The binder covered a patch made mostly of loops on dynein light chain from Nosema, with helix and strand residues along its edge. The surface mixed aromatic and aliphatic side chains with charged groups and exposed backbone. The structures and outcomes reported here came from a computational model, and although plausible, they were not checked by experiment.

Target sequence: MSDAQSVKEDKKESKEEPKNDEPVIEFDKSKKFPEEIKEEVRKALLPMLSKPSPTTISKNLVSMLNKKFGNGWNVVTGGHFSGSFTYIEGFYTECKVKDLVISIFKIYIPQK

Starting binder, a 112-residue nanobody: EVQLVESGGGLVQAGGSLRLSCVASGINFGNSASAWYRQPPGNERDWVATIISGLTSYADSVKGRFTVSRDNAKNTLYLQMNSLEPEDTATYYCWDEPKAIWGQGTLVTVSS

This is the structural model for those sequences.
């Protein structure tokens, strides 16, 4: 009798247990957004996820994005809401982490 | 008055390359948001690429093959198109976000 059913390892495979305890930050694949900016968002989000606060997440992400990628960034963090935003095409994304949805987008700021 | 004029379109075989140009008059591109769109025959206009202050974003269907750039000294927006596919056949339009204007378009036909 083999441990063939062993291969139930399915069960344990999730064994490829997730790499440690880090929450998964998942960007919406249907939204168009520069990958390098997504990576900076991941870096900034990770330390805020142990005690997530939508207000703190939004404020800190906007500050980082404006500092690194020019002004005009906006972030909305929360659960159940609906909204409509004007934004520069190719500079809108959403990501999900735990029970939060985070919308991130850039608008054009006229230069005088 | 204010105009955007696209050029560089034509007939090319699949796998080939083309470089499109969009010359602005009456406005300066500067660091504003400028974009390329395309309208395949019988379809709606689709976003291709955006450039703003050196940041670029691309539609998934063209990422890795197309490059948007801008030469402010020549007041010209460019789209370098490599590894062209028949699905890239479309009229390509230049767009300037702050002025909300389109060019007249340049036709690209990619034959297999």
């Amino acid at each position: 009798m083999s441990d063939a059913q062993s291969v139930k390892e399915d069960k344990k495979e999730s064994k490829e247990e997730p790499k440690n305890d880090e929450p998964v930050i998942e960007f919406d694949k249907s939204k168009k957004f520069p990958e390098e900016i997504k990576e900076e968002v991941r870096k900034a989000l990770l330390p805020m996820l142990s005690k997530p606060s939508p207000t703190t997440i939004s404020k800190n992400l906007v500050s980082m994005l404006n500092k690194k990628f020019g002004n005009g960034w906006n972030v909305v963090t929360g659960g159940h809401f609906s909204g409509s935003f004007t934004y520069i095409e190719g500079f809108y994304t959403e990501c999900k982490v735990k029970d939060l949805v985070i919308s991130i987008f850039k608008i054009y700021i006229p230069q005088k | 008055e204010v105009q955007l004029v696209e050029s560089g379109g034509g007939l090319v075989q699949a796998g080939g390359s083309l470089r499109l140009s969009c010359v602005a008059s009456g406005i300066n591109f500067g660091n504003s948001a400028s974009a390329w769109y395309r309208q395949p025959p019988g379809n709606e206009r689709d976003w291709v690429a955006t450039i703003i202050s050196g940041l670029t974003s691309y539609a998934d269907s063209v990422k890795g093959r197309f490059t948007v750039s801008r030469d402010n000294a020549k007041n010209t927006l460019y789209l370098q198109m490599n590894s062209l596919e028949p699905e890239d056949t479309a009229t390509y339009y230049c767009w300037d976000e702050p002025k909300a204007i389109w060019g007249q378009g340049t036709l690209v036909t990619v034959s297999s």

Residues are numbered sequentially along each chain, without an antibody numbering scheme. At the start, the binder's CDR2 lay over target residues 89 to 91, its CDR1 and CDR3 reached target I88 and Y108, and its framework met target K32 and E35. Each round made one or more swaps in the parent sequence, meaning the best design up to that point, and was compared with it.

## Round 1: I52Q and T56I

All told, the I52Q/T56I variant was predicted to bind the target far more weakly than the parent sequence. Both swaps fell in CDR2, where I52 had rested against target F91 and K106, and T56 had only grazed target P34 and F91. The variant had no reliable placement on the target. A polar amide may have suited the aromatic ring poorly, but the swaps were not tested apart.

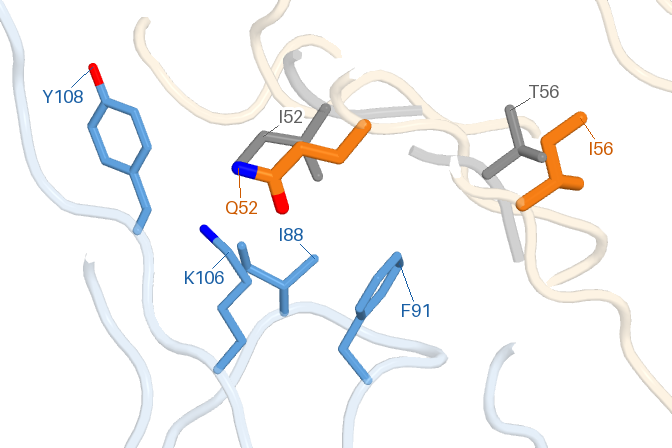
I52Q and T56I near target I88, F91, K106 and Y108, with old side chains in gray, new ones in orange and target residues in blue. Dashes in these pictures mark polar contacts in a single prediction; the text goes by what most predictions agree on, which may be fewer bonds.

## Round 2: P98R

Judged against the parent sequence, the P98R variant's predicted hold on the target was looser. In CDR3, proline had lain against target Y108, whereas arginine made a backbone hydrogen bond to that residue. Proline stiffens a loop and offers a compact nonpolar face, and the new bond apparently did not make up for losing those features.

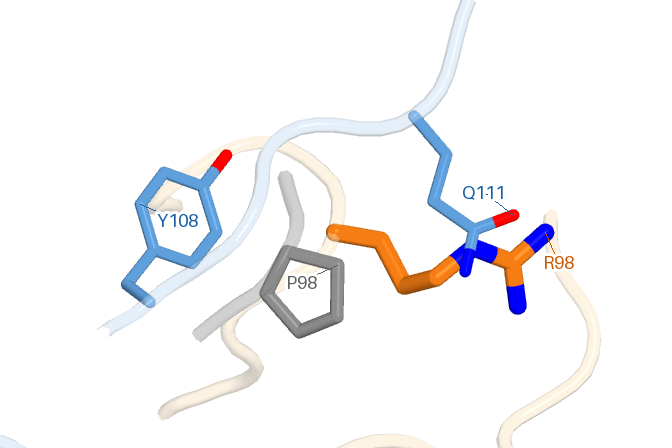
P98R beside target Y108 and Q111, with the old binder laid onto the new pose.

## Round 3: S57G and P98G

S57G and P98G together made the binder much less sticky toward the target in the model. S57, in CDR2, had nestled against target P34, G90 and F91 and hydrogen-bonded to the G90 backbone, while P98 had met target Y108. No dependable complex emerged. The glycines removed these side chains and probably loosened both loops.

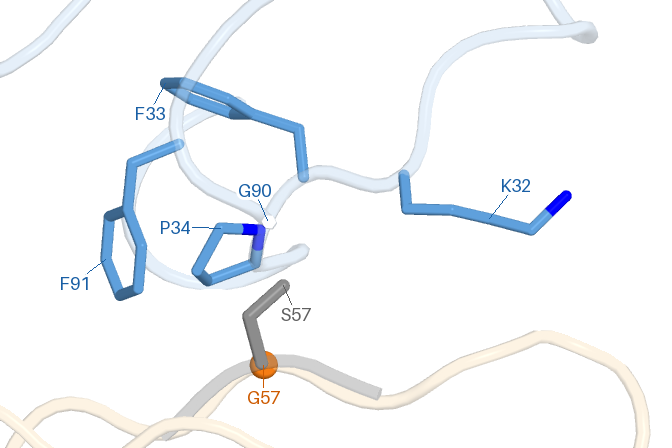
S57G among target K32, F33, P34, G90 and F91.

## Round 4: T56V and S57D

The prediction for T56V with S57D was that it bound the target far worse, and its position on the target was uncertain. Valine kept the shape of T56, which was only marginally in contact. Aspartate, however, put a charge where serine had bonded to the backbone of target G90, possibly the more disruptive change.

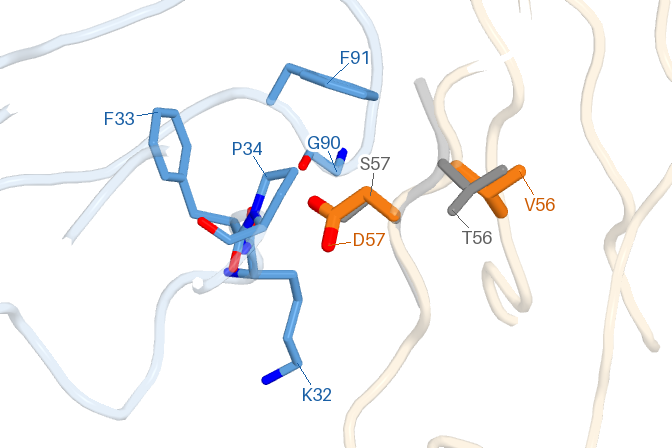
S57D and T56V near target K32, F33, P34, G90 and F91, with the variant laid onto the earlier pose.

## Round 5: I52V and G54R

The I52V/G54R variant was computed to engage the target more strongly than the parent sequence did. The shorter valine kept isoleucine's contact with target F91 and touched I88 in place of K106. Also in CDR2, G54 had made no lasting contact, but arginine reached target E36 and formed a salt bridge. Either the nonpolar fit or the charge pairing could have helped, and both swaps were carried forward.

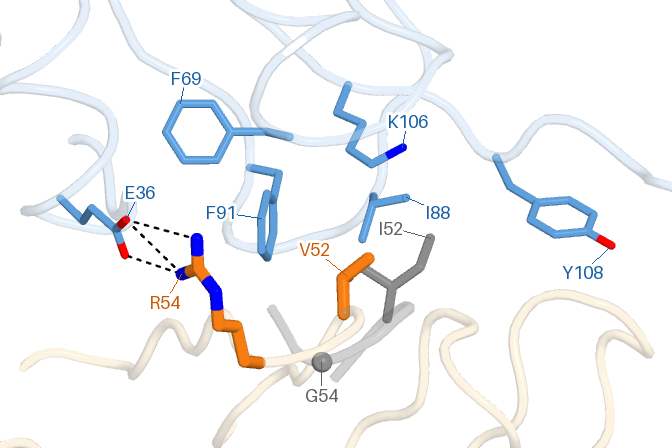
I52V and G54R with target E36, F69, I88, F91, K106 and Y108.

## Round 6: Y58Q and E97Y

After Y58Q and E97Y, predicted binding was about unchanged, and neither swap was kept. Binder position 58, in CDR2, skimmed target K32 with either side chain. In CDR3, Y97 retained glutamate's contact with target Y108 and added contact with I88 and a hydrogen bond to the E89 backbone.

Binder L55 also gained target P34 and E36. However, binder A33 lost target I88, S57 lost target P34, and K63 lost its salt bridge to target E35, so gains and losses may have cancelled.

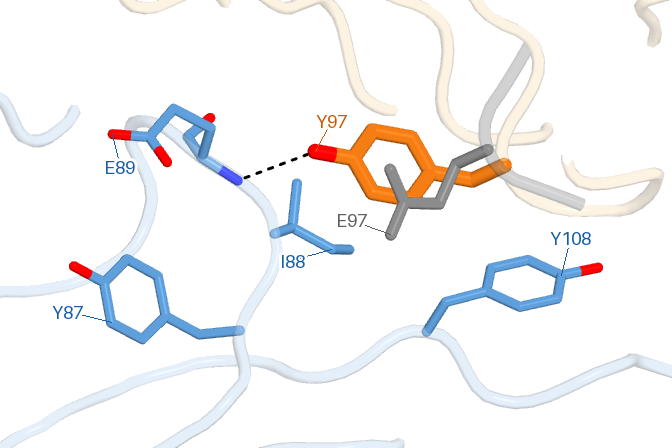
E97Y beside target Y87, I88, E89 and Y108.

## Round 7: A33P

All told, the A33P variant bound the target more strongly in the model, and it became the parent sequence. Alanine in CDR1 had touched target I88, while proline reached Y108 as well. Nearby, binder V52 shifted from target I88 to K106, and binder E97 eased away from Y108. This swap stood alone and so earned the credit, probably by filling nonpolar space and steadying the loop.

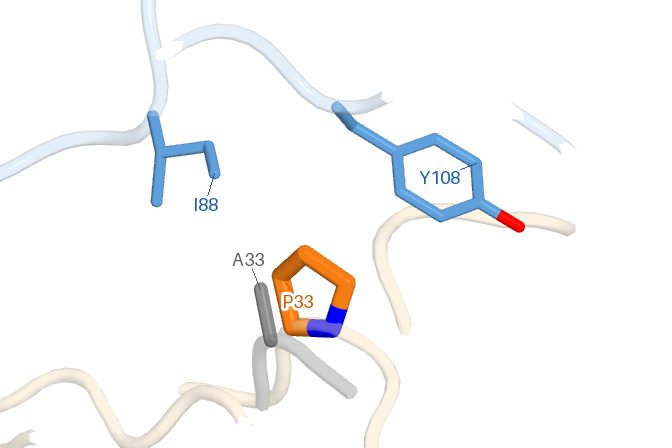
A33P with target I88 and Y108.

## Round 8: G30K and E97Q

Judged against the parent sequence, the G30K/E97Q variant's computed grip was neither firmer nor looser, and it was set aside. CDR1 position 30 had no persistent contact before or after. E97 had merely brushed target Y108, whereas Q97 hydrogen-bonded to the backbone of target Y87 and E89, as an amide can by donating hydrogens that a carboxylate lacks. Binder V52 regained target I88, but L55 lost target I37 and D60 lost contact with target K32, which may have offset the gains.

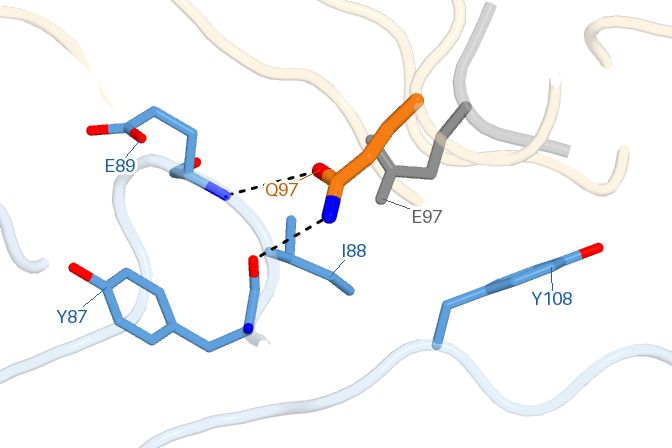
E97Q beside target Y87, I88, E89 and Y108.

## Round 9: F29L, S32R, E97Q and A100K

F29L, S32R, E97Q and A100K made the binder stickier toward the target in the prediction, and all four were carried forward. Q97 again bonded to the backbone of target Y87 and E89, with the same surrounding gains and losses as in round 8. Binder positions 29 (CDR1) and 100 (CDR3) made no stable contact, and R32 (CDR1), like the serine before it, only grazed target Y108. The contacts did not explain why this combination outperformed round 8.

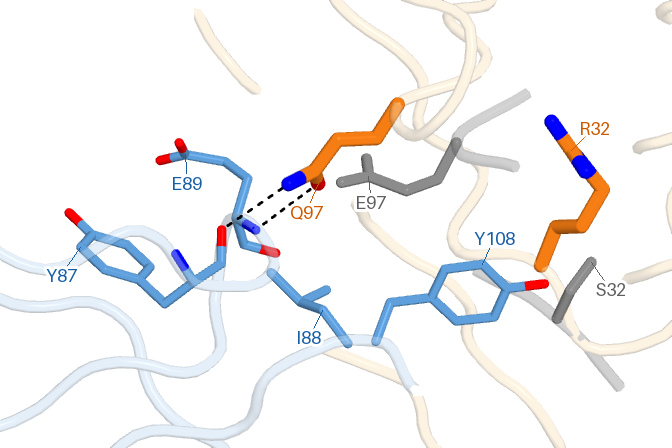
E97Q and S32R near target Y87, I88, E89 and Y108.

## Round 10: N31I, P33S, R54K and S57R

With N31I, P33S, R54K and S57R, the forecast was much worse binding, and the model could not place the variant with any certainty. Binder N31 had lightly touched target Y108 and Q111, and R54 had by now formed a hydrogen bond to the target K68 backbone. P33S removed the ring resting on target I88 and Y108, while S57R brought a long, charged side chain up to target G90. Several of these changes could have contributed.

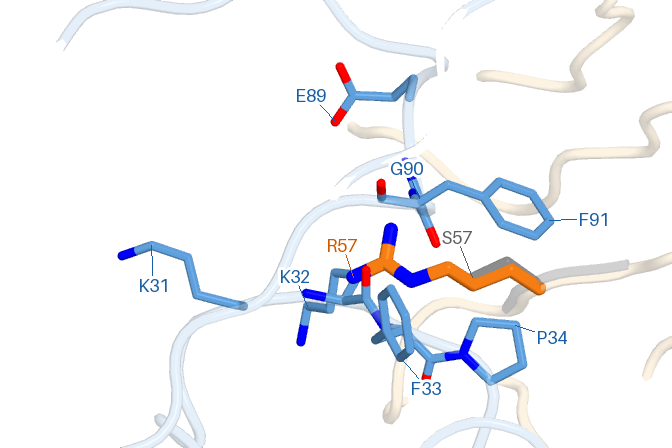
S57R near target K31, K32, F33, P34, E89, G90 and F91, with the variant laid onto the earlier pose.

## Round 11: L55R and S57A

The L55R/S57A variant was expected to engage the target far less strongly than the parent sequence did. In CDR2, R55 kept leucine's contacts with target F69 and F91, lost K106 and gained a salt bridge to E36. A57 still sat against target P34, G90 and F91, but the hydrogen bond to G90 was gone, as was binder R54's bond to target K68. The lost bonds, or a charge beside the aromatic rings, may have outweighed the salt bridge.

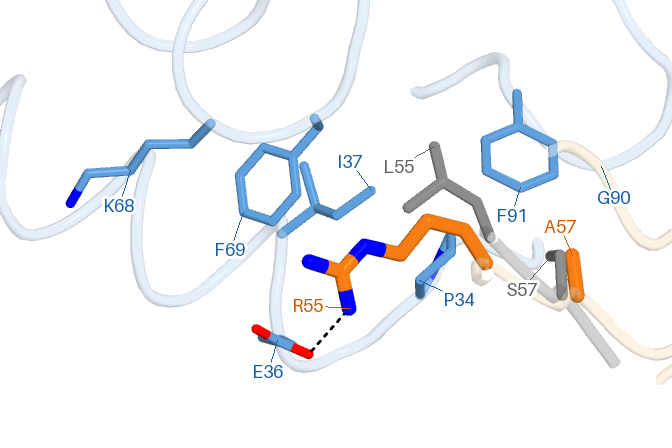
L55R and S57A with target P34, E36, I37, K68, F69, G90 and F91.

## Round 12: P33A and S57W

After P33A and S57W, modelled binding was sharply reduced, with no trustworthy pose. P33A undid the round 7 swap that had extended CDR1's contact to target Y108. Tryptophan was probably also too bulky for serine's niche among target P34, G90 and F91, though the two effects could not be separated.

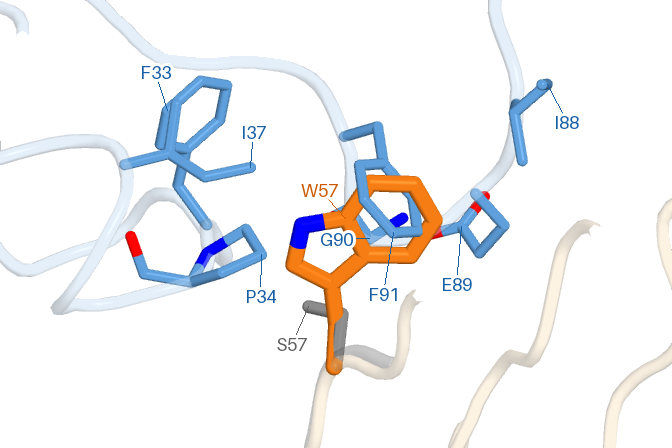
S57W near target F33, P34, I37, I88, E89, G90 and F91, with the variant laid onto the earlier pose.

## Round 13: N31L and S57H

All told, the N31L/S57H variant was predicted to bind far more weakly, and its docking was unresolved. Binder N31 had sat at the fringe, near target Y108 and Q111, making the central S57H swap the likelier cause. Histidine can form hydrogen bonds, but its ring may not have fitted where serine's hydroxyl approached target G90.

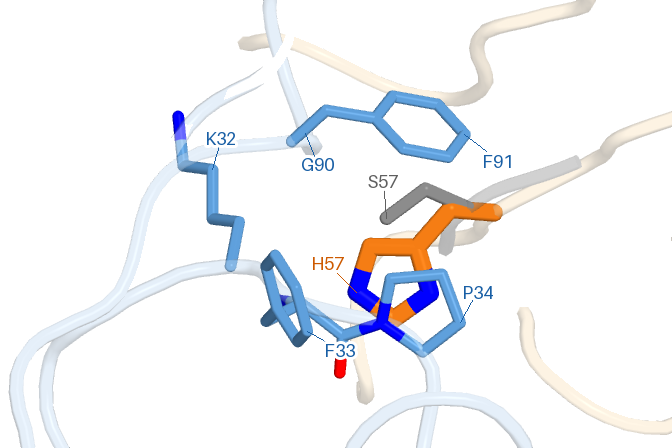
S57H among target K32, F33, P34, G90 and F91.

## Round 14: R32Y, L55N, T56S and P98S

Judged against the parent sequence, the variant with R32Y, L55N, T56S and P98S had a much looser predicted hold, and no well-defined pose. Binder R32 and T56 had made only glancing contacts. L55 had leaned on target F69, F91 and K106, and P98 on target Y108. Making both of these polar plausibly weakened the contact with aromatic rings, though no swap was isolated.

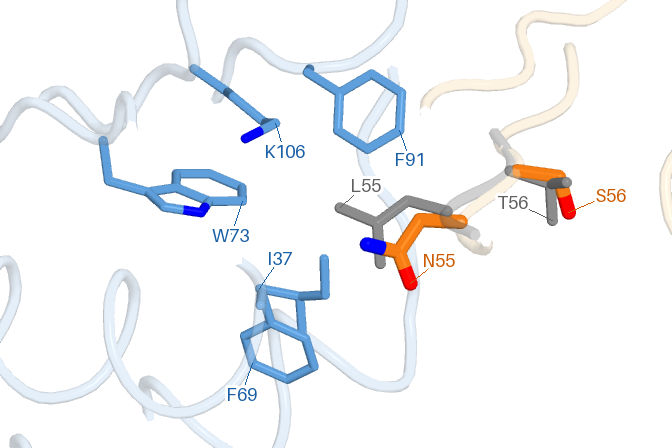
L55N and T56S near target I37, F69, W73, F91 and K106, with the variant laid onto the earlier pose.

## Round 15: R32K and S57R

R32K and S57R left the binder far less sticky toward the target in the calculation, without a credible binding arrangement. R32K preserved the charge at a position that hardly met target Y108. Suspicion therefore fell on S57R, which, as in round 10, replaced the small hydroxyl beside target G90 with a bulky cation.

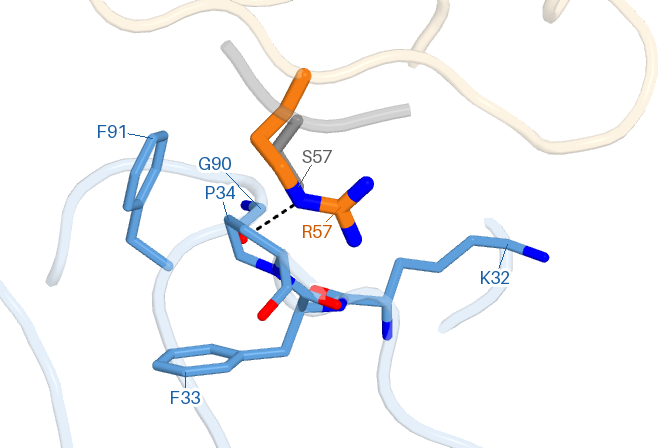
S57R among target K32, F33, P34, G90 and F91.

## Round 16: R32K and P98G

The prediction for R32K with P98G was that it bound the target worse. The binder's new lysine settled against target Y108, but G98 only skimmed the ring that proline had rested on. Neighbouring Q97 lost its bonds to the backbone of target Y87 and E89, suggesting that proline had held CDR3 in register. This loss was milder than those in rounds 3 and 15, pointing to the position 57 swaps in those rounds, although round 3 had a different parent sequence.

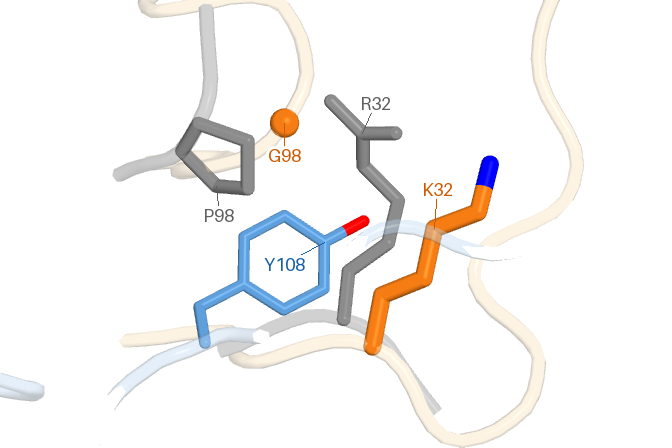
R32K and P98G beside target Y108.

## Round 17: T50Y

The T50Y variant was computed to engage the target much less strongly than the parent sequence did. In CDR2, threonine had hydrogen-bonded to the backbone of target E89 and lain against F91. This swap alone left the binder without a reliable placement. Tyrosine also carries a hydroxyl, but at the end of a large ring that probably could not fit the same space.

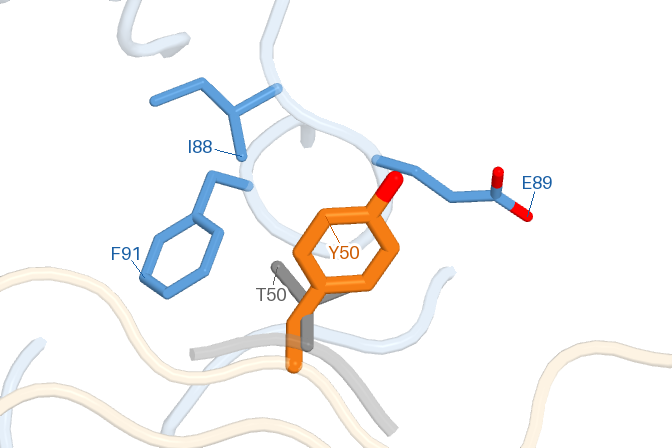
T50Y with target I88, E89 and F91.

## Round 18: S57Q

After S57Q, predicted binding was greatly reduced. Glutamine stayed against target G90 and F91, lost P34 and reached K32 and F33, hydrogen-bonding to the backbone of F33 instead of G90. Binder D60 regained contact with target K32, while Q97 lost its bond to target E89. As the sole swap, S57Q showed that changing this serine could be enough for a large predicted loss, likely because the new contacts could not replace its short link to G90.

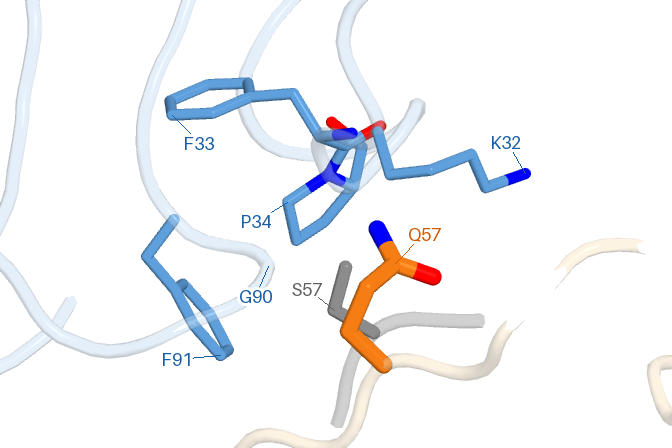
S57Q among target K32, F33, P34, G90 and F91.

## Round 19: T50H, T56Y, S57M and P98L

All told, the variant with T50H, T56Y, S57M and P98L bound far more weakly in the model, which found no convincing complex. T50H and S57M removed the hydroxyls that had bonded to the backbone of target E89 and G90. P98L replaced the proline against target Y108, and T56Y enlarged a peripheral residue. The result fitted the earlier losses at positions 50, 57 and 98 without singling one out.

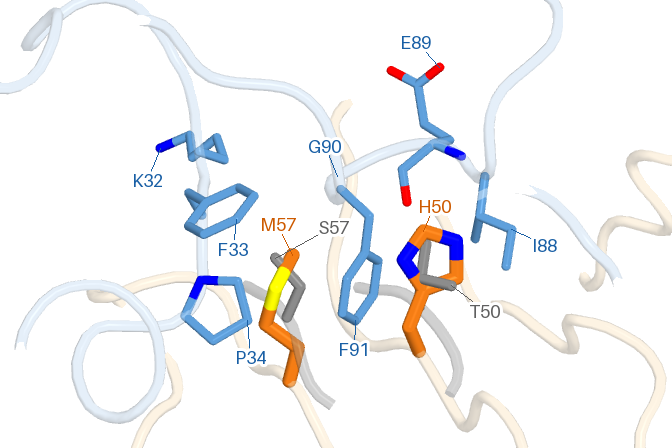
S57M and T50H near target K32, F33, P34, I88, E89, G90 and F91.

## What the target wanted from a binder

The best design came from round 9 and carried F29L, S32R, A33P, I52V, G54R, E97Q and A100K. It was predicted to bind far better than the starting design, with a confidently modelled interface.

Final sequence: EVQLVESGGGLVQAGGSLRLSCVASGINLGNRPSAWYRQPPGNERDWVATIVSRLTSYADSVKGRFTVSRDNAKNTLYLQMNSLEPEDTATYYCWDQPKKIWGQGTLVTVSS

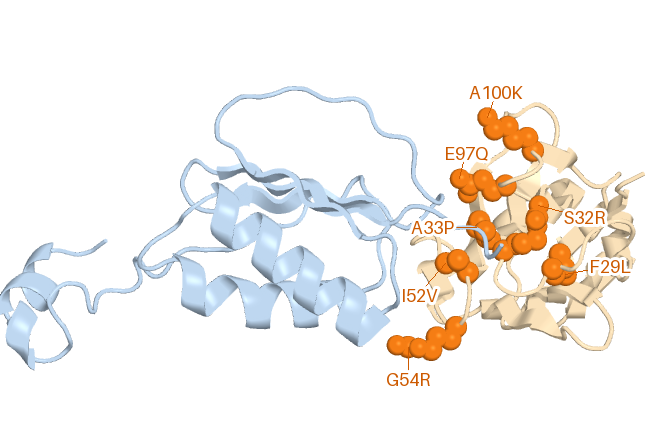
The whole final complex, with the target in pale blue, the binder in pale orange and side chains that differ from the start as orange spheres.

The predictions favored small hydroxyl side chains against the backbone of the target's central loop, with binder T50 bonding to target E89 and binder S57 to target G90. Every variant that changed either fared far worse, whether serine's replacement was smaller, larger or charged.

Around that core, they favored nonpolar side chains. Binder V52 and L55 covered target F91 and its neighbours, while P33 and P98 flanked target Y108, with P33 also resting on I88. At the rim, binder R54 bonded to the target K68 backbone and Q97 to the backbone of target Y87 and E89, though neither was shown to help by itself. The unchanged framework placed W47 against target K32, E89 and G90, and paired K63 with target E35.

The predictions argued against adding bulk at binder position 50, replacing S57 or giving up either proline, and less directly against polar residues at 52 and 55. New hydrogen bonds or salt bridges did not rescue variants that disturbed this close-fitting core.